Refining a minibinder against a Pythium Apple domain-containing protein

The target is an Apple domain-containing protein from Pythium, possibly a single domain of it.

Target sequence: MGQCGSSQTGVSRCPEGHYCQPWNPSYYQCIPAPEDKKCPTVLPGWDFYGSDLETKYGLLPGECCDACYNSRECRVFTFVNYNSDGKSACYLKSAINEQRVAPDAVSGYKNRFAVIGNQ

Starting minibinder: MSARLRALLSRLPPEDQRDFLDMAQIQLNMSGSLREAARAIRADENFKDAAEKYGKKLAEEMLEAFLDQQ

Predicted starting complex, target first:
Amino acid sequence: MGQCGSSQTGVSRCPEGHYCQPWNPSYYQCIPAPEDKKCPTVLPGWDFYGSDLETKYGLLPGECCDACYNSRECRVFTFVNYNSDGKSACYLKSAINEQRVAPDAVSGYKNRFAVIGNQ
Amino acid sequence: MSARLRALLSRLPPEDQRDFLDMAQIQLNMSGSLREAARAIRADENFKDAAEKYGKKLAEEMLEAFLDQQ
Repeated sequence: MGQCGSSQTGVSRCPEGHYCQPWNPSYYQCIPAPEDKKCPTVLPGWDFYGSDLETKYGLLPGECCDACYNSRECRVFTFVNYNSDGKSACYLKSAINEQRVAPDAVSGYKNRFAVIGNQ
Repeated sequence: MSARLRALLSRLPPEDQRDFLDMAQIQLNMSGSLREAARAIRADENFKDAAEKYGKKLAEEMLEAFLDQQ
């Protein structure tokens, strides 16, 4: 998978079926989107502020979507892989409020119209 | 919210109304034009699933009404 940016350049477009994951300030990588379609919309380079439900640390990118999907109140999430404490942060949010550009963040929202039995 | 959009959305349960509006607004916030927003919304899996659940005509009318009030 190719590099799709850095903290200097921000995120760029990846091939279909992939999204840009900021691993560290020097290396953002195109990685495959999750196959299970729990969170089919992934928003590299975007952040949501406010309405925090819970923060989970040390998760992998796909695990942040799983956490939001399994939380009834969660509507959007924001995942930041690198920060000053050396652990990833997964922010679960109960609403959209302020949507801002943030190169080091990947946000998303779960598939809420899908048939319940295929959660 | 325009009266037309409200009337169309009223055919959905309240949770689905909020979910449709959230999806449309998120995509609009990332778009540089209404044409770009329409394309992005139609491509979103939530829009496609809403169209499957409630019918393509209603989903398209809600999208048009949403964009018309912007």

Nothing here is measured: every structure and every effect on binding is a model's prediction.

Trial 1. The F20L + M30L variant's predicted grip on the target is looser than the starting design's. In binder helix 2, Leu20 rests against the target's Phe113, which Phe20 only grazes, and Leu30 meets the same target residues as Met30, Leu43 and Trp46. However, binder Ile26 loses its backbone hydrogen bond to target Gln99, and binder Tyr54 leaves Phe113. These indirect losses may explain the result, and the starting design remains the incumbent.

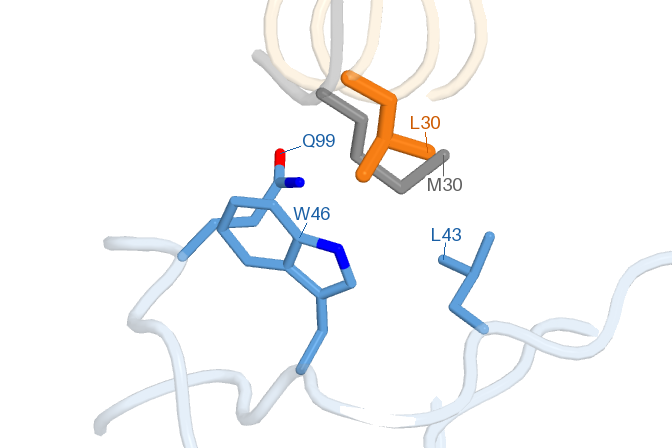
M30L beside target Leu43, Trp46 and Gln99, with the old side chain in gray, the new one in orange and the target's residues in blue. Only one of the repeated predictions is pictured each time, with dashes for its possible hydrogen bonds; the description keeps to bonds found in a majority of the models.

Trial 2. For E45Q + A50M, the computed effect on binding is favorable. Both positions lie in binder helix 4 and keep their partners, target Pro40 for residue 45 and target Phe113 for residue 50. Methionine may cover more of the aromatic ring than alanine can, while glutamine removes a charge beside a nonpolar proline. Either could be responsible, and both pass into the new incumbent.

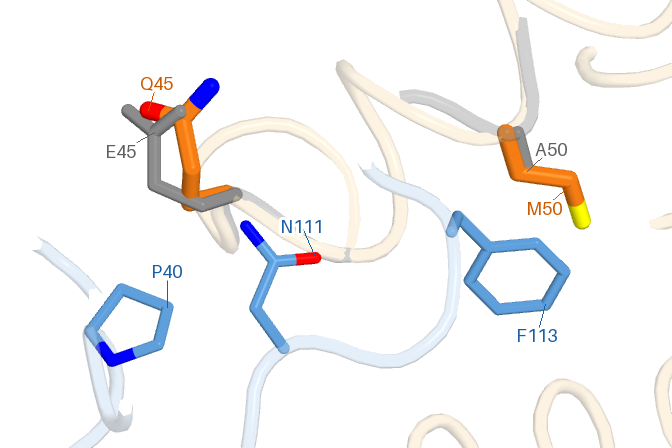
E45Q + A50M with target Pro40, Asn111 and Phe113.

Trial 3. I26W + M30Y is predicted to impair binding severely. In the incumbent, Ile26 nestles among the target's Phe48, Ile96 and Tyr109, and Met30 lies against its Leu43 and Trp46. The variant cannot be placed reliably on the target, so its contacts are unknown. Two large rings may simply be too much for this hydrophobic patch.

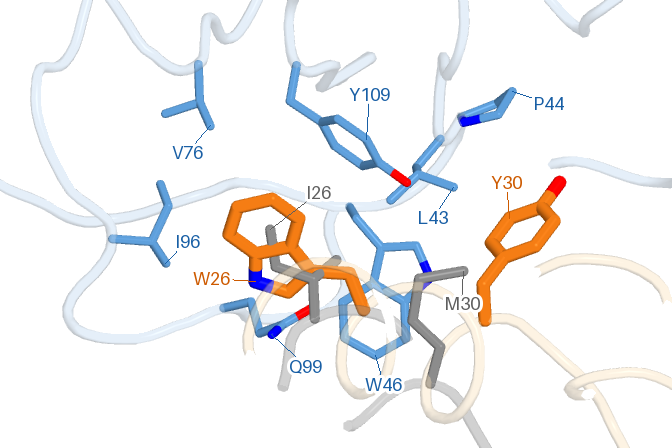
I26W + M30Y with target residues including Leu43, Trp46, Ile96 and Tyr109.

Trial 4. In the model, the N46F variant performs far worse than the incumbent. Binder Asn46, in helix 4, hydrogen-bonds to the backbone of target Arg112 and touches Phe113. Phenylalanine reaches the target's Tyr109, Asn111 and Phe113 but cannot form that bond, and binder Asp19 loses its packing against Arg112 and Phe113. This target loop seems to prefer a small, neutral, polar partner.

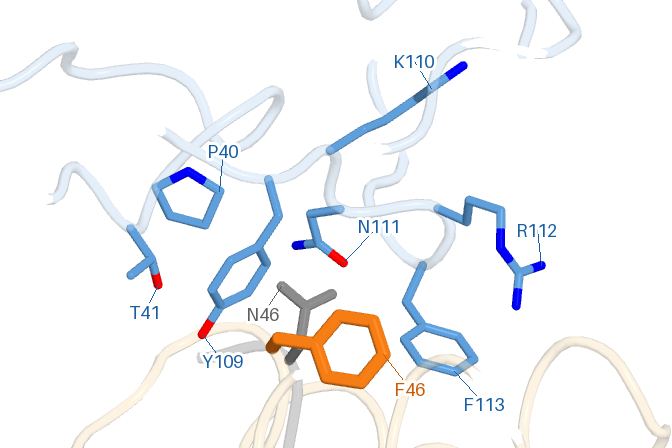
N46F beside the target stretch from Tyr109 to Phe113.

Trial 5. E15P + D49E is likely a major setback for predicted binding. The incumbent's Glu15 forms a salt bridge with target Arg112, whereas Pro15 makes no lasting contact and could also strain helix 2. In helix 4, Glu49 keeps Asp49's hydrogen bond to target Asn111 and gains a salt bridge to target Lys37, but no longer lies against Phe113 and Ala114. The new charge pair apparently cannot offset the combined losses.

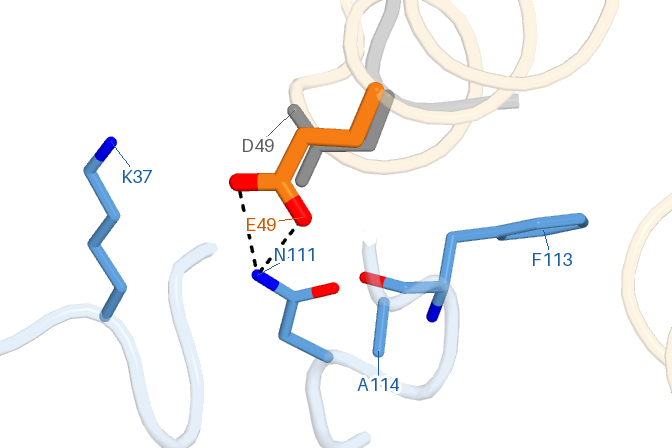
D49E with target Lys37, Asn111, Phe113 and Ala114.

Trial 6. Benchmarked against the incumbent, the N46D variant ranks far lower for predicted binding. Aspartate touches the target's Tyr109, Asn111 and Phe113, but the hydrogen bond to the Arg112 backbone disappears, and binder Asp44 stops packing against Tyr109. Since aspartate is about the size of asparagine, bulk alone cannot explain this position's sensitivity. The neutral amide, which can donate hydrogen bonds, probably matters.

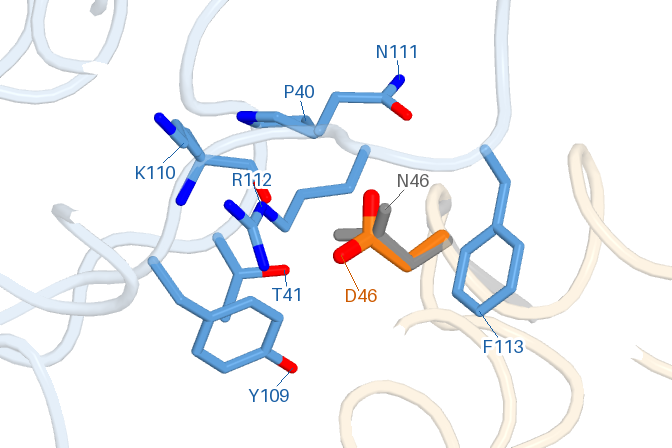
N46D with target residues including Tyr109, Asn111, Arg112 and Phe113.

Trial 7. The D44N + N46R variant's modelled hold on the target is much weaker than the incumbent's. Asp44, in a binder loop, normally hydrogen-bonds to target Thr41 and Tyr109. The variant removes that charge and replaces Asn46 with a long, positive side chain near target Arg112. Crowding or repulsion is plausible, but no dependable pose emerges to show it.

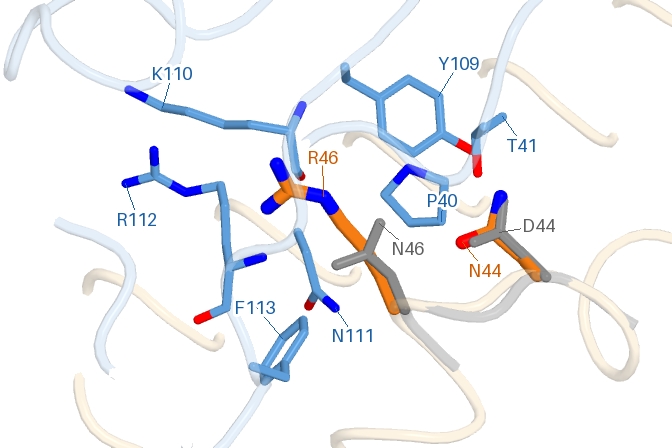
D44N + N46R laid onto the earlier design's pose, with target residues including Thr41, Tyr109 and Arg112.

Trial 8. The predicted effect of D22M + D49Y on binding is unfavorable. Met22, in helix 2, touches the target's Arg75, Val76 and Tyr109 but gives up Asp22's salt bridge to Arg75. Tyr49 stays against target Asn111, Phe113 and Ala114 without Asp49's hydrogen bond, and binder Tyr54 loses touch with Phe113. Nonpolar contact seems a poor trade for these two polar interactions.

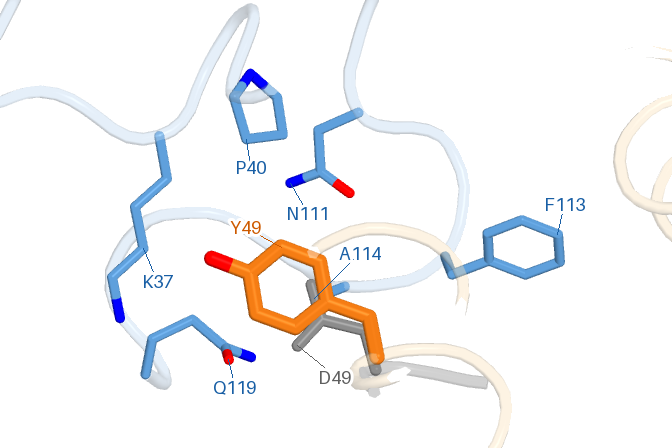
D49Y with target residues including Asn111, Phe113 and Ala114.

Trial 9. D16I + I26L is expected to weaken binding sharply. The incumbent's Asp16, in helix 2, lies against target Phe113, and the variant's placement is too uncertain to show what isoleucine does there. Leucine matches Ile26 in size but branches differently, so the hollow formed by target Phe48, Ile96 and Tyr109 may be selective for shape. The fault could equally lie at position 16.

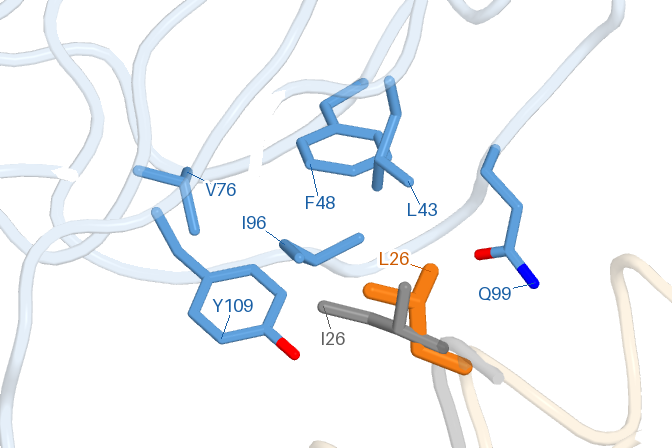
I26L with target residues including Phe48, Ile96 and Tyr109.

Trial 10. Against the target, the D22Y + M30I variant is computed to fare far worse than the incumbent. Tyrosine cannot reproduce Asp22's salt bridge to target Arg75, and isoleucine lacks the flexible reach that Met30 extends toward target Leu43 and Trp46. Both explanations are inferences, since the variant has no trustworthy bound structure.

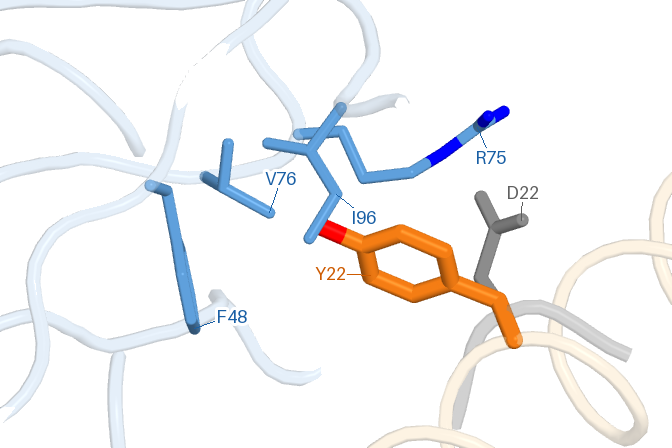
D22Y with target Phe48, Arg75, Val76 and Ile96.

Trial 11. L28A is likely an improvement in predicted binding. Residue 28 sits in binder helix 2 and makes no sustained contact with the target as either leucine or alanine, so the contacts do not explain the gain. Alanine favors helices and might help this one present its neighboring side chains. The change joins the incumbent.

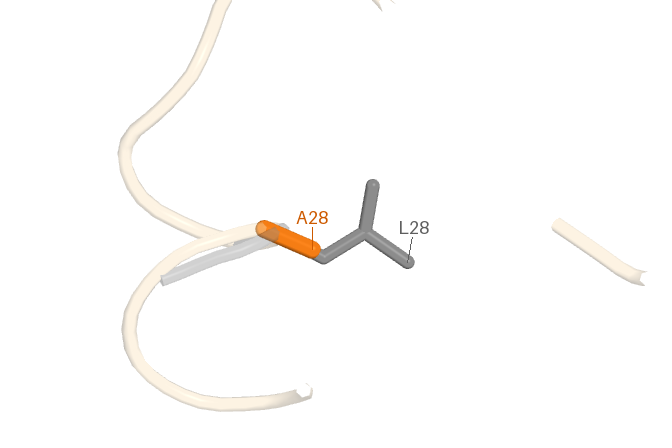
L28A, with no target residue close enough to be drawn.

Trial 12. Set against the incumbent, the D16H + R18E variant ranks higher for modelled binding. His16 keeps Asp16's contact with target Phe113, adds one with Arg112 and hydrogen-bonds to that arginine's backbone. Nearby in helix 2, Glu18 gives up Arg18's hydrogen bond to the target's Ser94 backbone but removes a positive charge beside target Arg75, probably easing repulsion without forming a salt bridge. Binder Asp19 loses its bridge to Arg75, and binder Asn46 trades its Arg112 bond for contact with target Tyr109 and Asn111, so that particular bond appears dispensable here. Both changes carry forward, their separate contributions unknown.

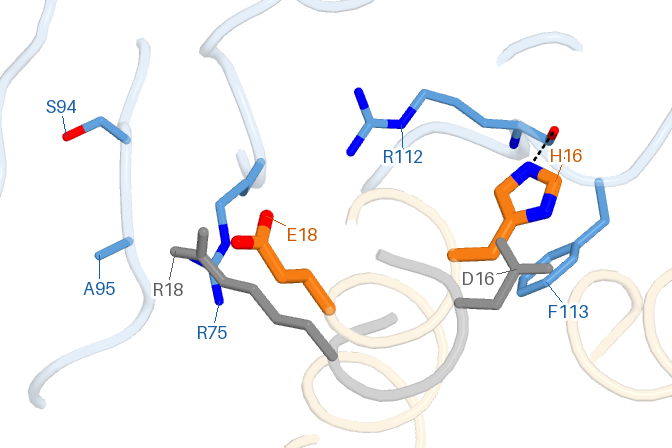
D16H + R18E with target residues including Arg75, Ser94, Arg112 and Phe113.

Trial 13. The I26N + Q45W variant's predicted grip is far looser than the incumbent's. Asparagine puts a polar amide where Ile26 meets the target's hydrophobic Phe48, Ile96 and Tyr109, and tryptophan adds considerable bulk where Gln45 meets target Pro40. Either could disrupt the fit, and the model finds no convincing pose that would tell them apart.

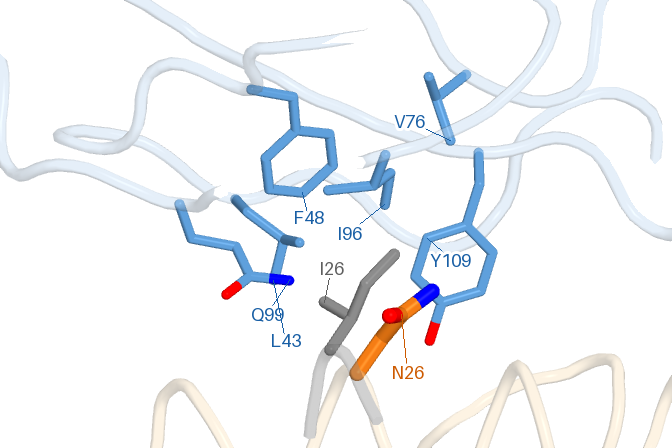
I26N with target residues including Phe48, Ile96 and Tyr109.

Trial 14. For Q27V + N46Y, the modelled effect on binding is strongly unfavorable. Valine cannot make the hydrogen bond that Gln27, in helix 2, forms with target Tyr109. Tyrosine brings a large ring to the place Asn46 occupies against target Tyr109, Asn111 and Phe113. The variant's pose is unresolved, though the result agrees with the other substitutions for Asn46.

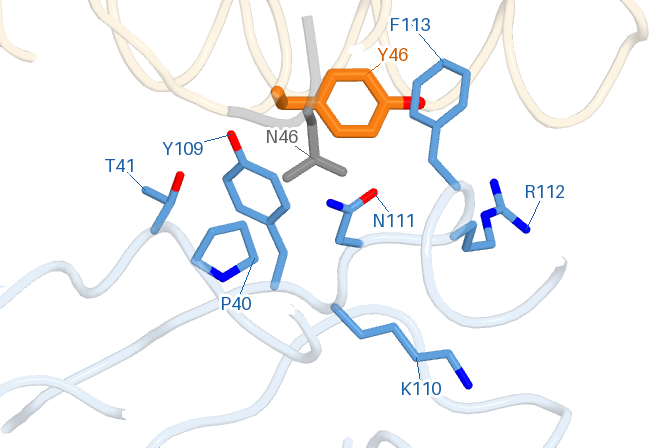
N46Y beside the target stretch from Tyr109 to Phe113.

Trial 15. E15Q + M50A probably impairs binding greatly, according to the model. Gln15 still touches target Arg112 but lacks Glu15's salt bridge, and binder His16 also loses its packing there. Ala50, the starting residue, still reaches target Phe113 with a much smaller side chain. Binder Asn46 regains its bond to the Arg112 backbone without rescuing the variant. The result suggests that Glu15's charge, Met50's size or both are valuable.

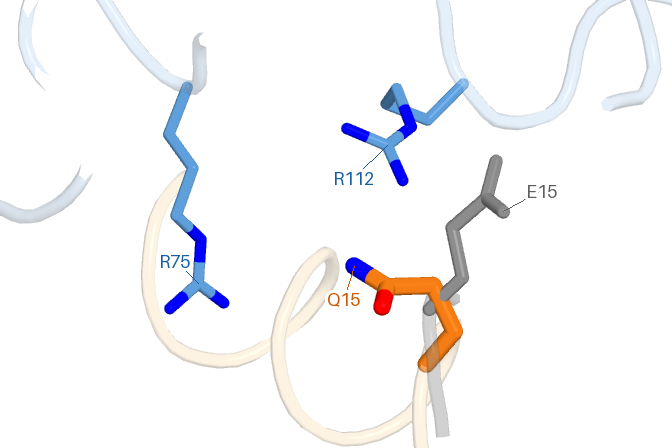
E15Q with target Arg75 and Arg112.

Trial 16. In the predictions, the I26M + Q45L variant performs much worse than the incumbent. Met26 spreads beyond Ile26's partners to target Thr41, Leu43 and Gly108, but loses the backbone hydrogen bond to target Gln99. Leu45 adds target Lys37 to the Pro40 contact. Meanwhile, binder Met23 and Gln27 lose their interactions with target Tyr109, which binder Asp19 now engages. Helix 2 may be reseated less well, despite the wider contact.

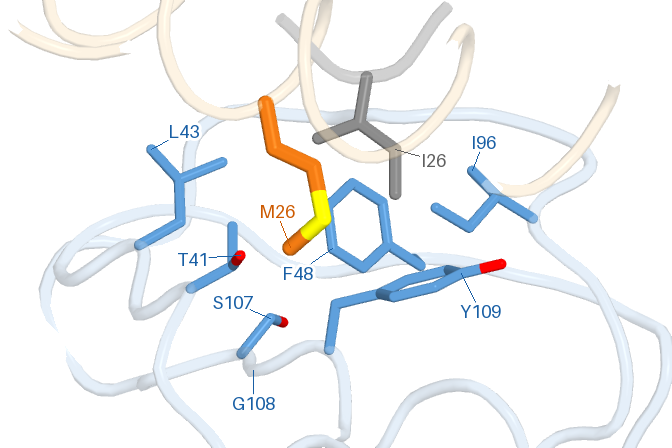
I26M with target residues including Thr41, Leu43, Phe48, Ile96 and Tyr109.

Trial 17. E15Y + D49W is predicted to be a large setback. Tyr15 has no persistent target contact, forfeiting Glu15's salt bridge to target Arg112. Trp49 extends to target Lys37 and Pro40 but drops Asp49's hydrogen bond to Asn111. Binder Asn46 gains bonds to the target backbone while losing contact with Tyr109 and Asn111. Again, aromatic bulk seems unable to replace well-placed acidic groups.

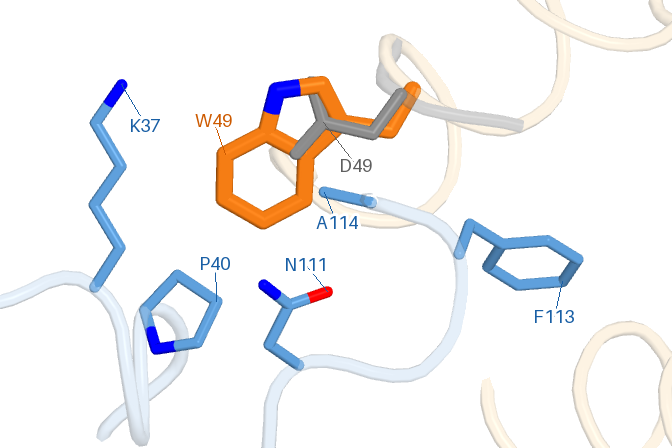
D49W with target Lys37, Pro40, Asn111, Phe113 and Ala114.

The best design overall is the incumbent from trial 12, carrying D16H + R18E + L28A + E45Q + A50M. Its predicted binding is far better than the starting design's, and its interface is modelled with confidence.

Final design: MSARLRALLSRLPPEHQEDFLDMAQIQANMSGSLREAARAIRADQNFKDMAEKYGKKLAEEMLEAFLDQQ

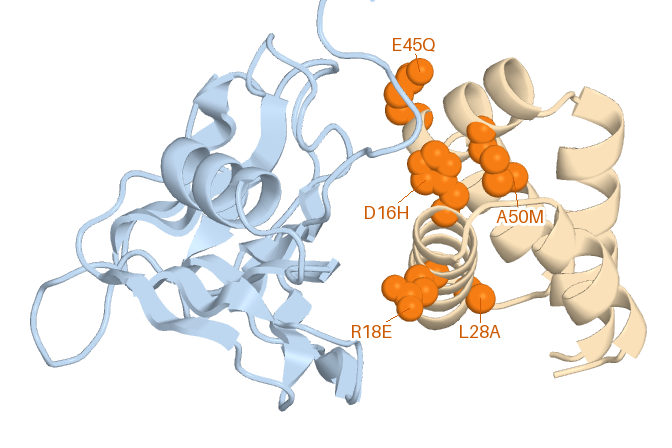
The whole final complex, with the target in pale blue, the binder in pale orange and the side chains that differ from the start as orange spheres.

Against this target, the predictions favor a hydrophobic center with carefully placed polar groups around it. Binder Ile26 suits the target's Phe48, Ile96 and Tyr109, and binder Met30 suits its Leu43 and Trp46. Target Phe113 is best served by a cluster including binder His16, Met50 and Tyr54. The target's arginines favor acidic partners, with binder Glu15 and Asp19 at Arg112, and Asp22 and Glu18 at Arg75. Binder Gln27, Asn29, Asp44 and Asp49 supply hydrogen bonds to target Tyr109, Gln99, Thr41 and Asn111. The favored design also has neutral Gln45 against target Pro40 and a small alanine at position 28, off the interface.

The clearest warning is to keep the small, neutral amide of binder Asn46, since both an aromatic and an acidic replacement lower predicted binding sharply on their own. The predictions also discourage reshaping binder positions 26 and 30, removing the charge at 15 or 22, and enlarging 49, although those lessons come from paired changes. Touching more of the target is not enough to make a design better in these models, especially when it costs an established hydrogen bond or salt bridge.